Editing a nanobody against the copper resistance protein CopB

The target was copper resistance protein CopB from Microbulbifer: MKKFTQTVSVTCAAFATSFSYASMQMHEHQHEHHGHSEPEPAHTAEPSPTYQPHHPEHEMNHEVLLTKVTIDQLEARQHEGSALEGSLWFGGDLNKLWLKMEVEREEGETADAELQALYSRAVAPYWDLQLGVRHDFKLQGGDSKTWGAIGLHGLAPYFFEVDTALFIGDHGDTALRLEAEYEMLFTQKWILSPEVEVNFYGQNDPTTRTGSGLSDIEAGLRLRYEFTPKFAPYIGVNYEKNFGNTADFLRDAGEHIDETTWVIGLHAWF

The starting nanobody, numbered sequentially rather than by an antibody scheme: DVQLQASGGGSVQAGGSLRLSCVASQNLLLADSVGWYRQVPGSQRERVALIADSPKPVAGSVEGRFTISRDNAKNSIYLQMNNLKPEDSAVYYCRARFPGSYWGQGTQVTVSS

In silico complex, binder last:
């Protein structure tokens, strides 16, 4: 618990600073009253034409700039583990800058952190293309690794939320991550969320204990109660399994290759 | 707080059309997704249409008869329902996910014959 609390404090401070900086800005969406241009006037009762050949003079530089901060997971795990997943984005309708942070700690080890900075652009009805960088490091210092990132985030058929990312690191290292999440609404306030993450690597890397090919799968099932829409405690179960050479590296280090843990945590946004 | 006001329901003959509206009190660009759900008495709410992230274009329903859209300037989402059938009768609710959920109060749609 002590180590988890320290990790959380550091991460929360970083997100709080960013939140404060951006959220007031600028952004008064000054409604350009339709009165500017012409319009076409809007035709006051035009219901829903299939196509309106208007010039989009209102979109060109009137993007409303907004900021949102989310704590997706701030959780304690069985066997003195902890995890934090959070994100912030800044931008407008079509273009956003995302910062994503994941911090994970297991008993007896220093906390591992991943930070991504991504430019995100809507490219299709349900899909954003993301480009940027990922930086992996230990919170207390030590080895780090930087990757370029190319990703797709979107909504698949049957309303699954999906994230796919390809990472390209130094010396040609490669990684592929697939994530999927779903919401099952038991009531307006009780929501069960299954989620899955799968990681593949193009190489073995003993220093990060990752193996070529399918490396690991993490699956979770979390039941949350939306005490308010901005704050939802949850309880759940998390399952992690490592494969191939990743499992071999972990065995050589005397660590488990799979683990099921109970979790309790918080989900929030600002 | 975010409040959602749903409207546009009513009675219509089979084969007819209705357009539902939902107006939000806060900027829907902050929502992770917006959507429409429907519920008949004794059943759970069923997801009918969803737009993930703004300002993506309108997403059609699986059946092809319903089209969801949004108007960021009016902070509203819409559900255009065409070729309505009696089994479409239900209370329709809008939802905005931030990721926490805000729900509209519901609007009744009744399809005769």
């Amino acid at each position: 618990m002590k180590k988890f609390t320290q990790t959380v404090s550091v991460t929360c401070a970083a997100f709080a600073t960013s939140f404060s900086y951006a959220s007031m800005q600028m952004h008064e969406h000054q409604h350009e009253h339709h009165g500017h241009s012409e319009p076409e006037p809007a035709h006051t009762a035009e219901p829903s034409p299939t196509y309106q050949p208007h010039h989009p003079e209102h979109e060109m530089n009137h993007e409303v700039l907004l900021t949102k901060v989310t704590i997706d997971q701030l959780e304690a795990r069985q066997h003195e583990g902890s995890a934090l997943e959070g994100s912030l984005w800044f931008g407008g309708d079509l273009n956003k800058l995302w910062l994503k942070m994941e911090v994970e700690r297991e008993e007896g080890e220093t906390a591992d952190a991943e930070l991504q900075a991504l430019y995100s652009r809507a490219v299709a009805p349900y899909w954003d293309l993301q480009l940027g960088v990922r930086h992996d490091f230990k919170l207390q210092g030590g080895d780090s690794k930087t990757w370029g990132a190319i990703g797709l985030h979107g909504l698949a058929p049957y309303f699954f939320e999906v994230d796919t990312a390809l990472f390209i690191g130094d010396h040609g290292d490669t990684a592929l991550r697939l994530e999927a999440e779903y919401e099952m609404l038991f009531t307006q306030k009780w929501i069960l969320s299954p989620e899955v993450e799968v990681n593949f690597y193009g190489q073995n890397d003993p220093t990060t204990r990752t193996g070529s090919g399918l490396s690991d799968i993490e699956a979770g099932l979390r039941l949350r109660y939306e005490f308010t829409p901005k704050f939802a405690p949850y309880i759940g179960v998390n399952y992690e399994k490592n494969f191939g050479n990743t499992a071999d590296f972990l065995r050589d280090a005397g660590e488990h290759i799979d683990e099921t843990t109970w979790v309790i945590g918080l989900h929030a946004w600002f | 707080d975010v409040q959602l006001q749903a409207s546009g329901g009513g009675s219509v003959q089979a084969g007819g059309s209705l357009r539902l509206s939902c107006v939000a009190s806060q900027n829907l660009l902050l929502a992770d997704s917006v959507g429409w759900y429907r519920q008949v008495p004794g059943s759970q709410r069923e997801r009918v249409a969803l737009i993930a992230d703004s300002p993506k274009p309108v997403a059609g329903s699986v059946e092809g008869r319903f089209t969801i859209s949004r108007d960021n300037a009016k902070n509203s989402i819409y559900l255009q329902m065409n070729n309505l059938k009696p089994e479409d009768s239900a209370v329709y609710y809008c939802r905005a996910r931030f990721p926490g959920s805000y729900w509209g109060q519901g609007t009744q749609v009744t399809v005769s014959s």

Nothing was measured in a lab, so every structure and outcome here is a computed prediction.

The verdict on the first mutant, N27D/P99L/S101D, was sharply reduced predicted binding. In the starting design, Pro99 in CDR3 had rested against the target's Thr70, His267 and Trp269, and the backbone of Ser101 had hydrogen-bonded to target Glu226. Asn27 in CDR1 had only grazed target Leu66. The mutant could not be placed reliably, so there were no new contacts to explain the loss. The starting design remained the template for further edits.

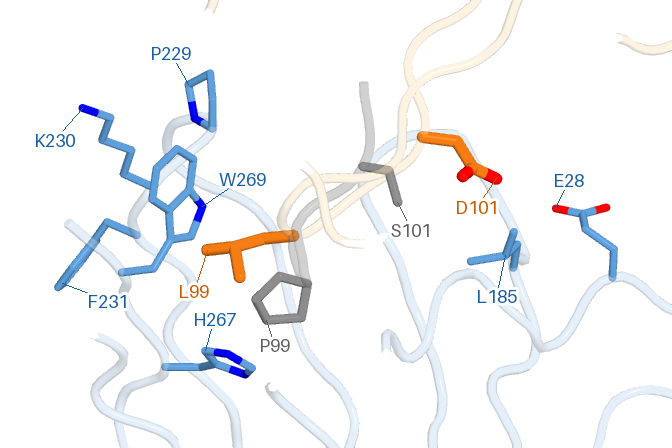
P99L and S101D with target residues including Pro229, His267 and Trp269, with old side chains in gray, new ones in orange and the target in blue. These views use one predicted model apiece and draw its polar contacts as dashes; some don't hold up in repeat predictions, and the text doesn't count them.

A quick pass on L30I/S54N suggested no real change in predicted binding. Ile30 in CDR1 kept leucine's contact with target Leu66 and its backbone hydrogen bond to Lys68, but not the contact with Trp89. In CDR2, Ser54 had hardly reached the target, whereas Asn54 hydrogen-bonded to target Asp128 and the Ala124 backbone. The binder shifted and its Lys56 lost a salt bridge to Asp128, which may have offset the new bonds. Neither edit was kept.

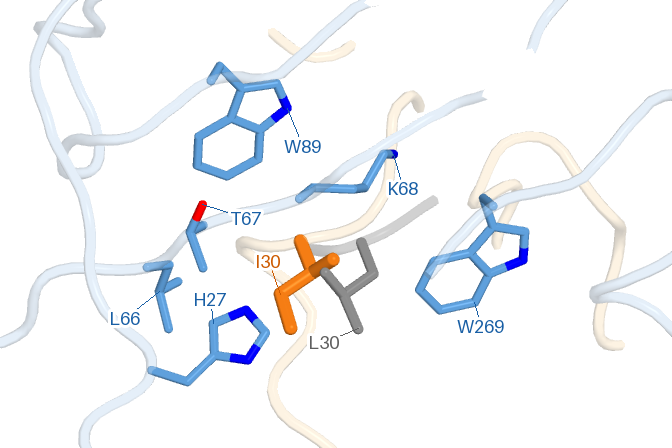
L30I with target Leu66, Lys68 and Trp89.

With A52G/S54H, the binder was predicted to hold the target more firmly. Gly52 in CDR2 gave up most of alanine's contact with target Leu155. His54 settled against target Ala122 and the stretch from Pro125 to Asp128, hydrogen-bonding to Asp128 and the backbones of Ala124 and Pro125, while binder Lys56 lost its packing there. Histidine offers a flat ring as well as polar atoms, which might explain why it did more than asparagine, though its effect could not be separated from that of A52G. This mutant became the template.

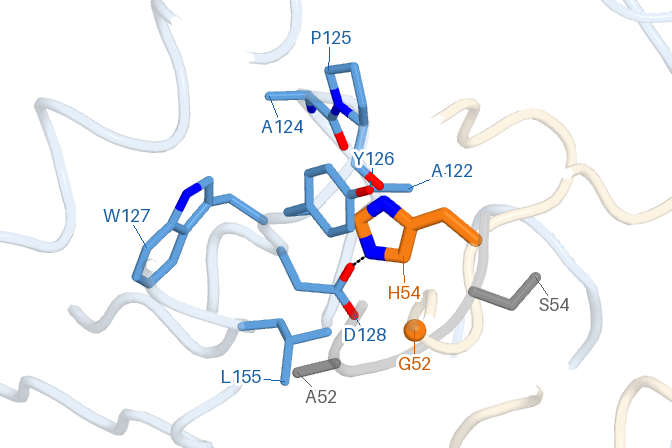
S54H and A52G with target Ala122, Ala124 through Asp128, and Leu155.

The predicted effect of N27I/L29E/F98I was neutral for binding. Ile27 lay against target Leu66 as asparagine had, and Ile98 in CDR3 stayed on target Trp269 but lost the backbone hydrogen bond to Lys68. Glu29 dropped leucine's packing with target Trp89 and Gly92 and put a negative charge beside Asp93. Binder Trp103 gained a hydrogen bond to the target's Gln188 backbone, but the contacts did not clearly explain why the losses cost so little. The template stayed as it was.

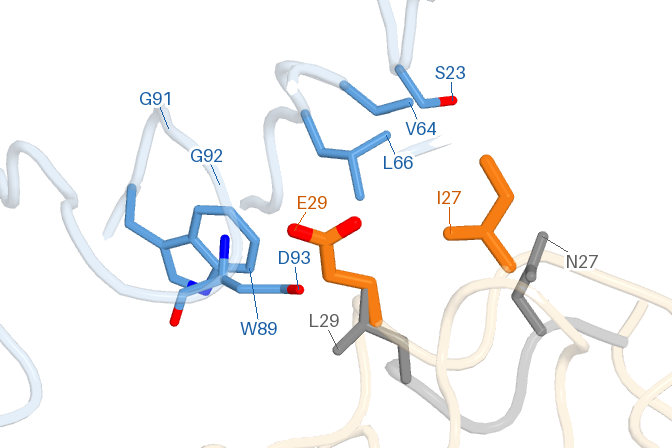
L29E and N27I with target Leu66, Trp89, Gly92 and Asp93.

The short version for G100W was much worse expected binding. Gly100 in CDR3 had only brushed target Glu226, Pro229 and Trp269. Tryptophan pressed against these and their neighbors and hydrogen-bonded to the target backbone. However, the binder moved, its Arg95 left target Leu185, and its Phe98 lost the backbone bond to target Lys68. A bulky ring here probably disturbed the seating of the whole loop, despite adding contacts of its own. The edit was dropped.

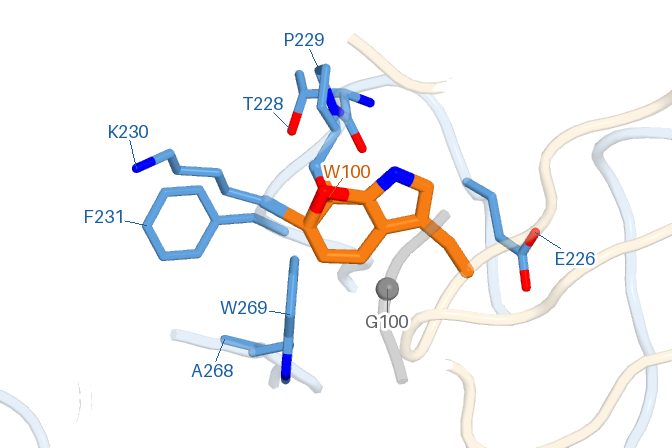
G100W with target Glu226, Thr228 through Phe231, and Trp269.

So here was the deal with the R97K mutant: it was modelled to bind about the same. Arg97 in CDR3 had formed salt bridges with target Glu161 and Glu183, while sitting near the like charge of Arg224. Lysine kept the Glu183 bridge and shed both the Glu161 bridge and the close approach to Arg224. Either positive side chain seemed adequate for this acidic patch, and the template kept arginine.

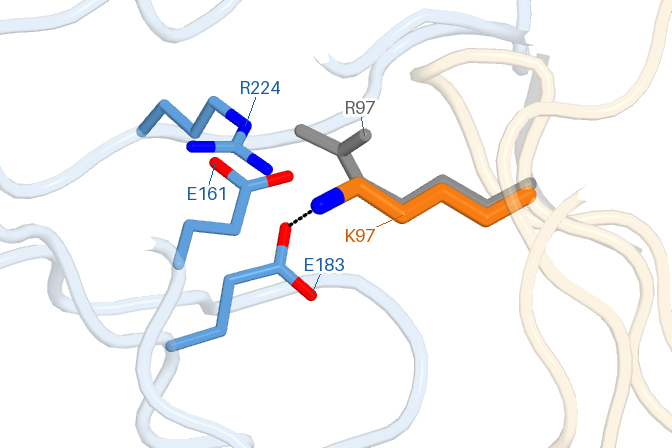
R97K with target Glu161, Glu183 and Arg224.

The verdict on A59H/R97N/G100Y was a large drop in predicted binding. Position 59 in CDR2 made little contact either way. Neutral Asn97 lost the salt bridges to target Glu161 and Glu183, while Tyr100 leaned on target Glu226, Thr228 and Pro229 and hydrogen-bonded to Lys189. Both the missing charge and another large ring in place of Gly100 were plausible causes, and this mutant could not distinguish them. None of the edits went forward.

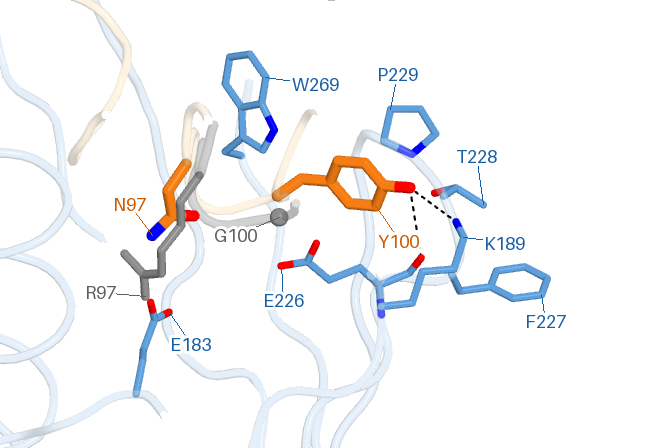
G100Y and R97N with target Glu183, Lys189, Glu226 and Pro229.

On a quick pass, G52R seemed to help predicted binding. Where glycine had scarcely met target Tyr126 and Leu155, arginine lay against both, hydrogen-bonded to the Tyr126 backbone and formed a salt bridge with Asp128. The binder shifted, with its Leu50 gaining a backbone hydrogen bond to target Tyr126 and its His54 losing bonds to the target backbone. Arginine's long stem and charged tip likely suited a surface that mixes hydrophobic and acidic residues. The edit joined A52G's partner, S54H, in the new template.

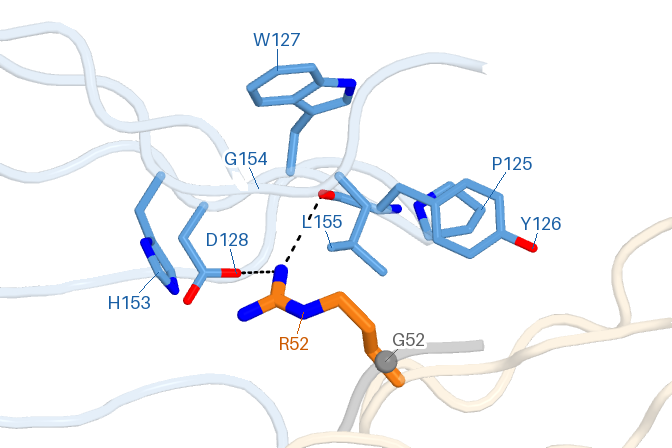
G52R with target Tyr126, Asp128 and Leu155, with the old binder laid onto the new pose.

With L29F, the binder was predicted to hold the target less firmly. Leu29 in CDR1 had touched both Leu66 and Asp93 on the target, but phenylalanine kept only Leu66. Binder Asp53 also came off target Asp93, and binder Tyr102 came off target Trp269. Since glutamate had been tolerated here in an earlier combination, the trouble was perhaps the rigid ring's shape. Leu29 stayed.

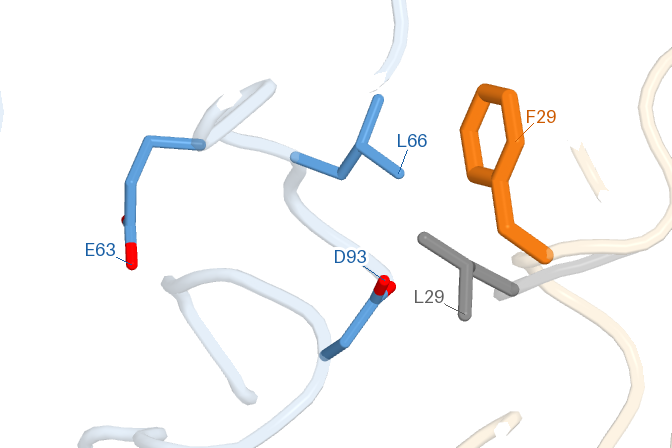
L29F with target Glu63, Leu66 and Asp93.

The computed effect of S101W/Y102K was strongly unfavorable for binding. In the template's CDR3, Ser101 made its backbone hydrogen bond to target Glu226, and Tyr102 lay against target Pro229 and Trp269. No trustworthy binding arrangement emerged for the mutant, so added bulk at 101 and the lost ring at 102 were only possible explanations. Both edits were discarded.

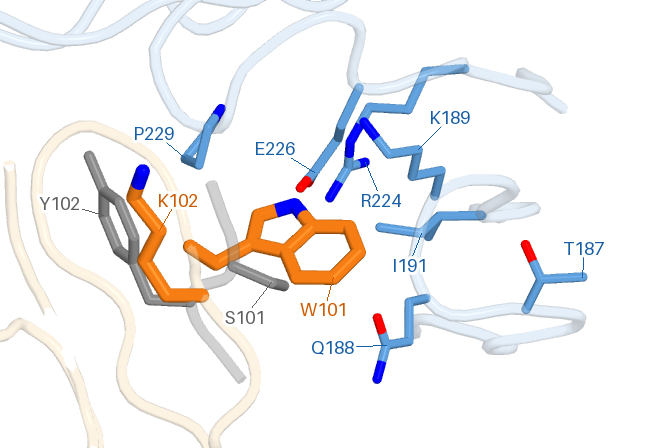
S101W and Y102K laid onto the earlier design's pose, with target Ile191, Arg224, Glu226 and Pro229.

The short version for Y102E was weaker predicted binding. Glu102 still reached target Pro229 but lost tyrosine's contact with Trp269. Aromatic rings fit well against proline and tryptophan, and a carboxylate was probably a poor substitute. New contacts elsewhere, including a hydrogen bond from binder Ser101 to target Glu226, did not make up the difference, and Tyr102 was retained.

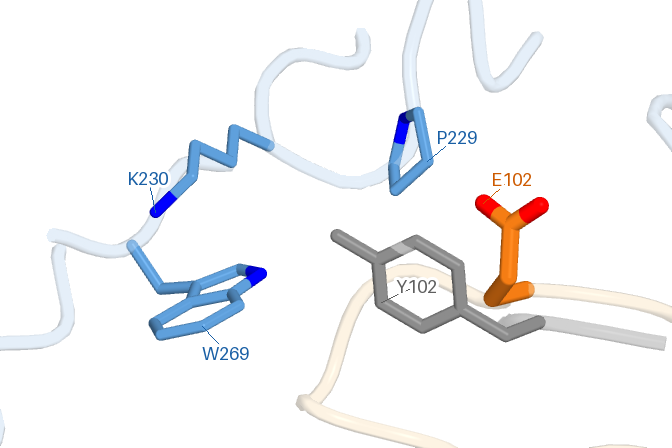
Y102E with target Pro229, Lys230 and Trp269.

Here was the deal with N27M/L30E/S101Y: it was predicted to bind far worse. Met27 and Glu30 both lost their predecessors' contact with target Leu66, as did the unedited Leu29, although the backbone bond from position 30 to target Lys68 survived. Tyr101 kept its backbone bond to target Glu226 and added contacts with Glu183 and Ile191. Pulling CDR1 off a hydrophobic spot was a plausible cause, but the larger residue at 101 could also have contributed. The template was unchanged.

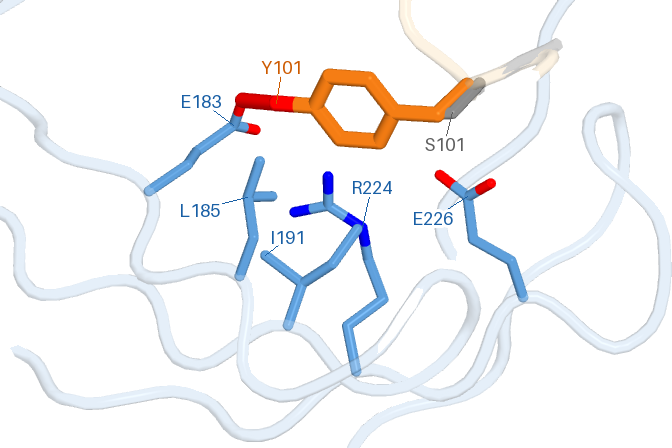
S101Y with target Glu183, Ile191 and Glu226.

The verdict on P55A/P57R/P99S was improved predicted binding. The two CDR2 prolines had made little or no contact. Ala55 now nestled against target Tyr126, Gly154 and Leu155, while Arg57 stretched across Tyr126, Leu155 through Pro157, and Phe159, hydrogen-bonding to the Leu155 backbone. In CDR3, Ser99 stayed on target Trp269 and traded proline's packing on Thr70 and His267 for hydrogen bonds to His267. The binder shifted, and its Asp32 lost a salt bridge to target Lys68. Removing prolines may have freed the loops to fit more closely, though no single edit could be credited. All three entered the template.

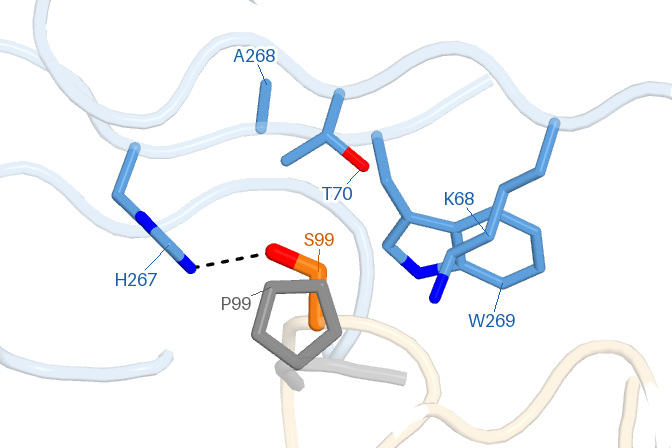
P99S with target Thr70, His267 and Trp269.

A quick pass on L50M showed essentially unchanged predicted binding. Methionine at this CDR2 position covered target Leu155 and Phe159 as leucine had, and also reached Glu161, while binder Arg47, His54 and Ser101 lost hydrogen bonds. Either hydrophobic side chain appeared to serve, and Leu50 stayed.

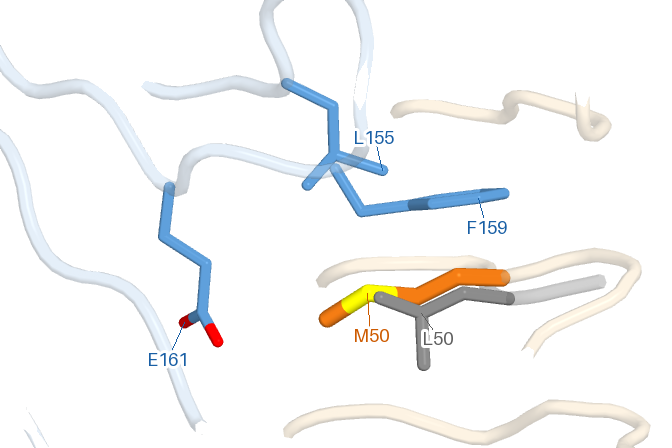
L50M with target Leu155, Phe159 and Glu161.

The best design overall carried A52R/S54H/P55A/P57R/P99S and was predicted to bind far better than the start: DVQLQASGGGSVQAGGSLRLSCVASQNLLLADSVGWYRQVPGSQRERVALIRDHAKRVAGSVEGRFTISRDNAKNSIYLQMNNLKPEDSAVYYCRARFSGSYWGQGTQVTVSS

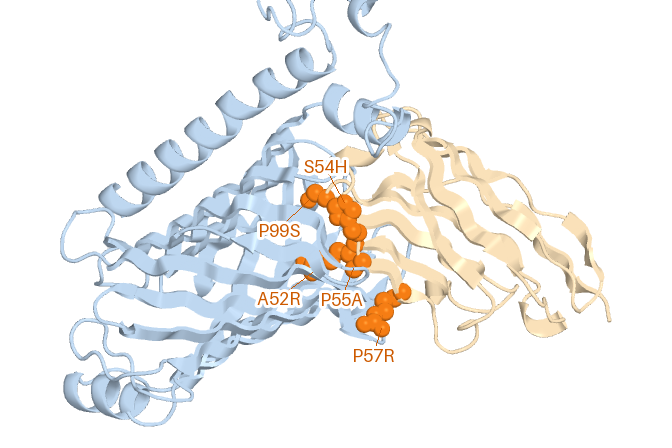
The whole final complex, with the target in pale blue, the binder in pale orange and side chains that differ from the start as orange spheres.

Against this target, the predictions favored a CDR2 combining close packing with polar bonds. The clearest case was arginine at 52, which helped as a single edit and ended up against target His153 and Leu155, with salt bridges to Glu161 and Asp163. His54 bonding to target Asp93 and Asp128, a small Ala55 and a long Arg57 around target Tyr126 and Leu155 were favored as parts of combinations. Leucine or methionine at 50 suited target Leu155 and Phe159.

In CDR3, the predictions favored a positive residue at 97 facing target Glu183, glycine at 100, and tyrosine at 102 beside target Pro229. The best design also had a hydrophobic residue at 98 on target Trp269 and small, hydrogen-bonding serines at 99 and 101. Its CDR1 leucines at 29 and 30 covered target Leu66 and Trp89, while the unedited framework residues Tyr37 and Trp103 covered target Leu185. The predictions argued against aromatic rings at 29 or 100 and glutamate at 102. Replacing Ser101, removing the charge at 97 and pulling CDR1 off target Leu66 also looked risky, although each was seen only alongside other changes.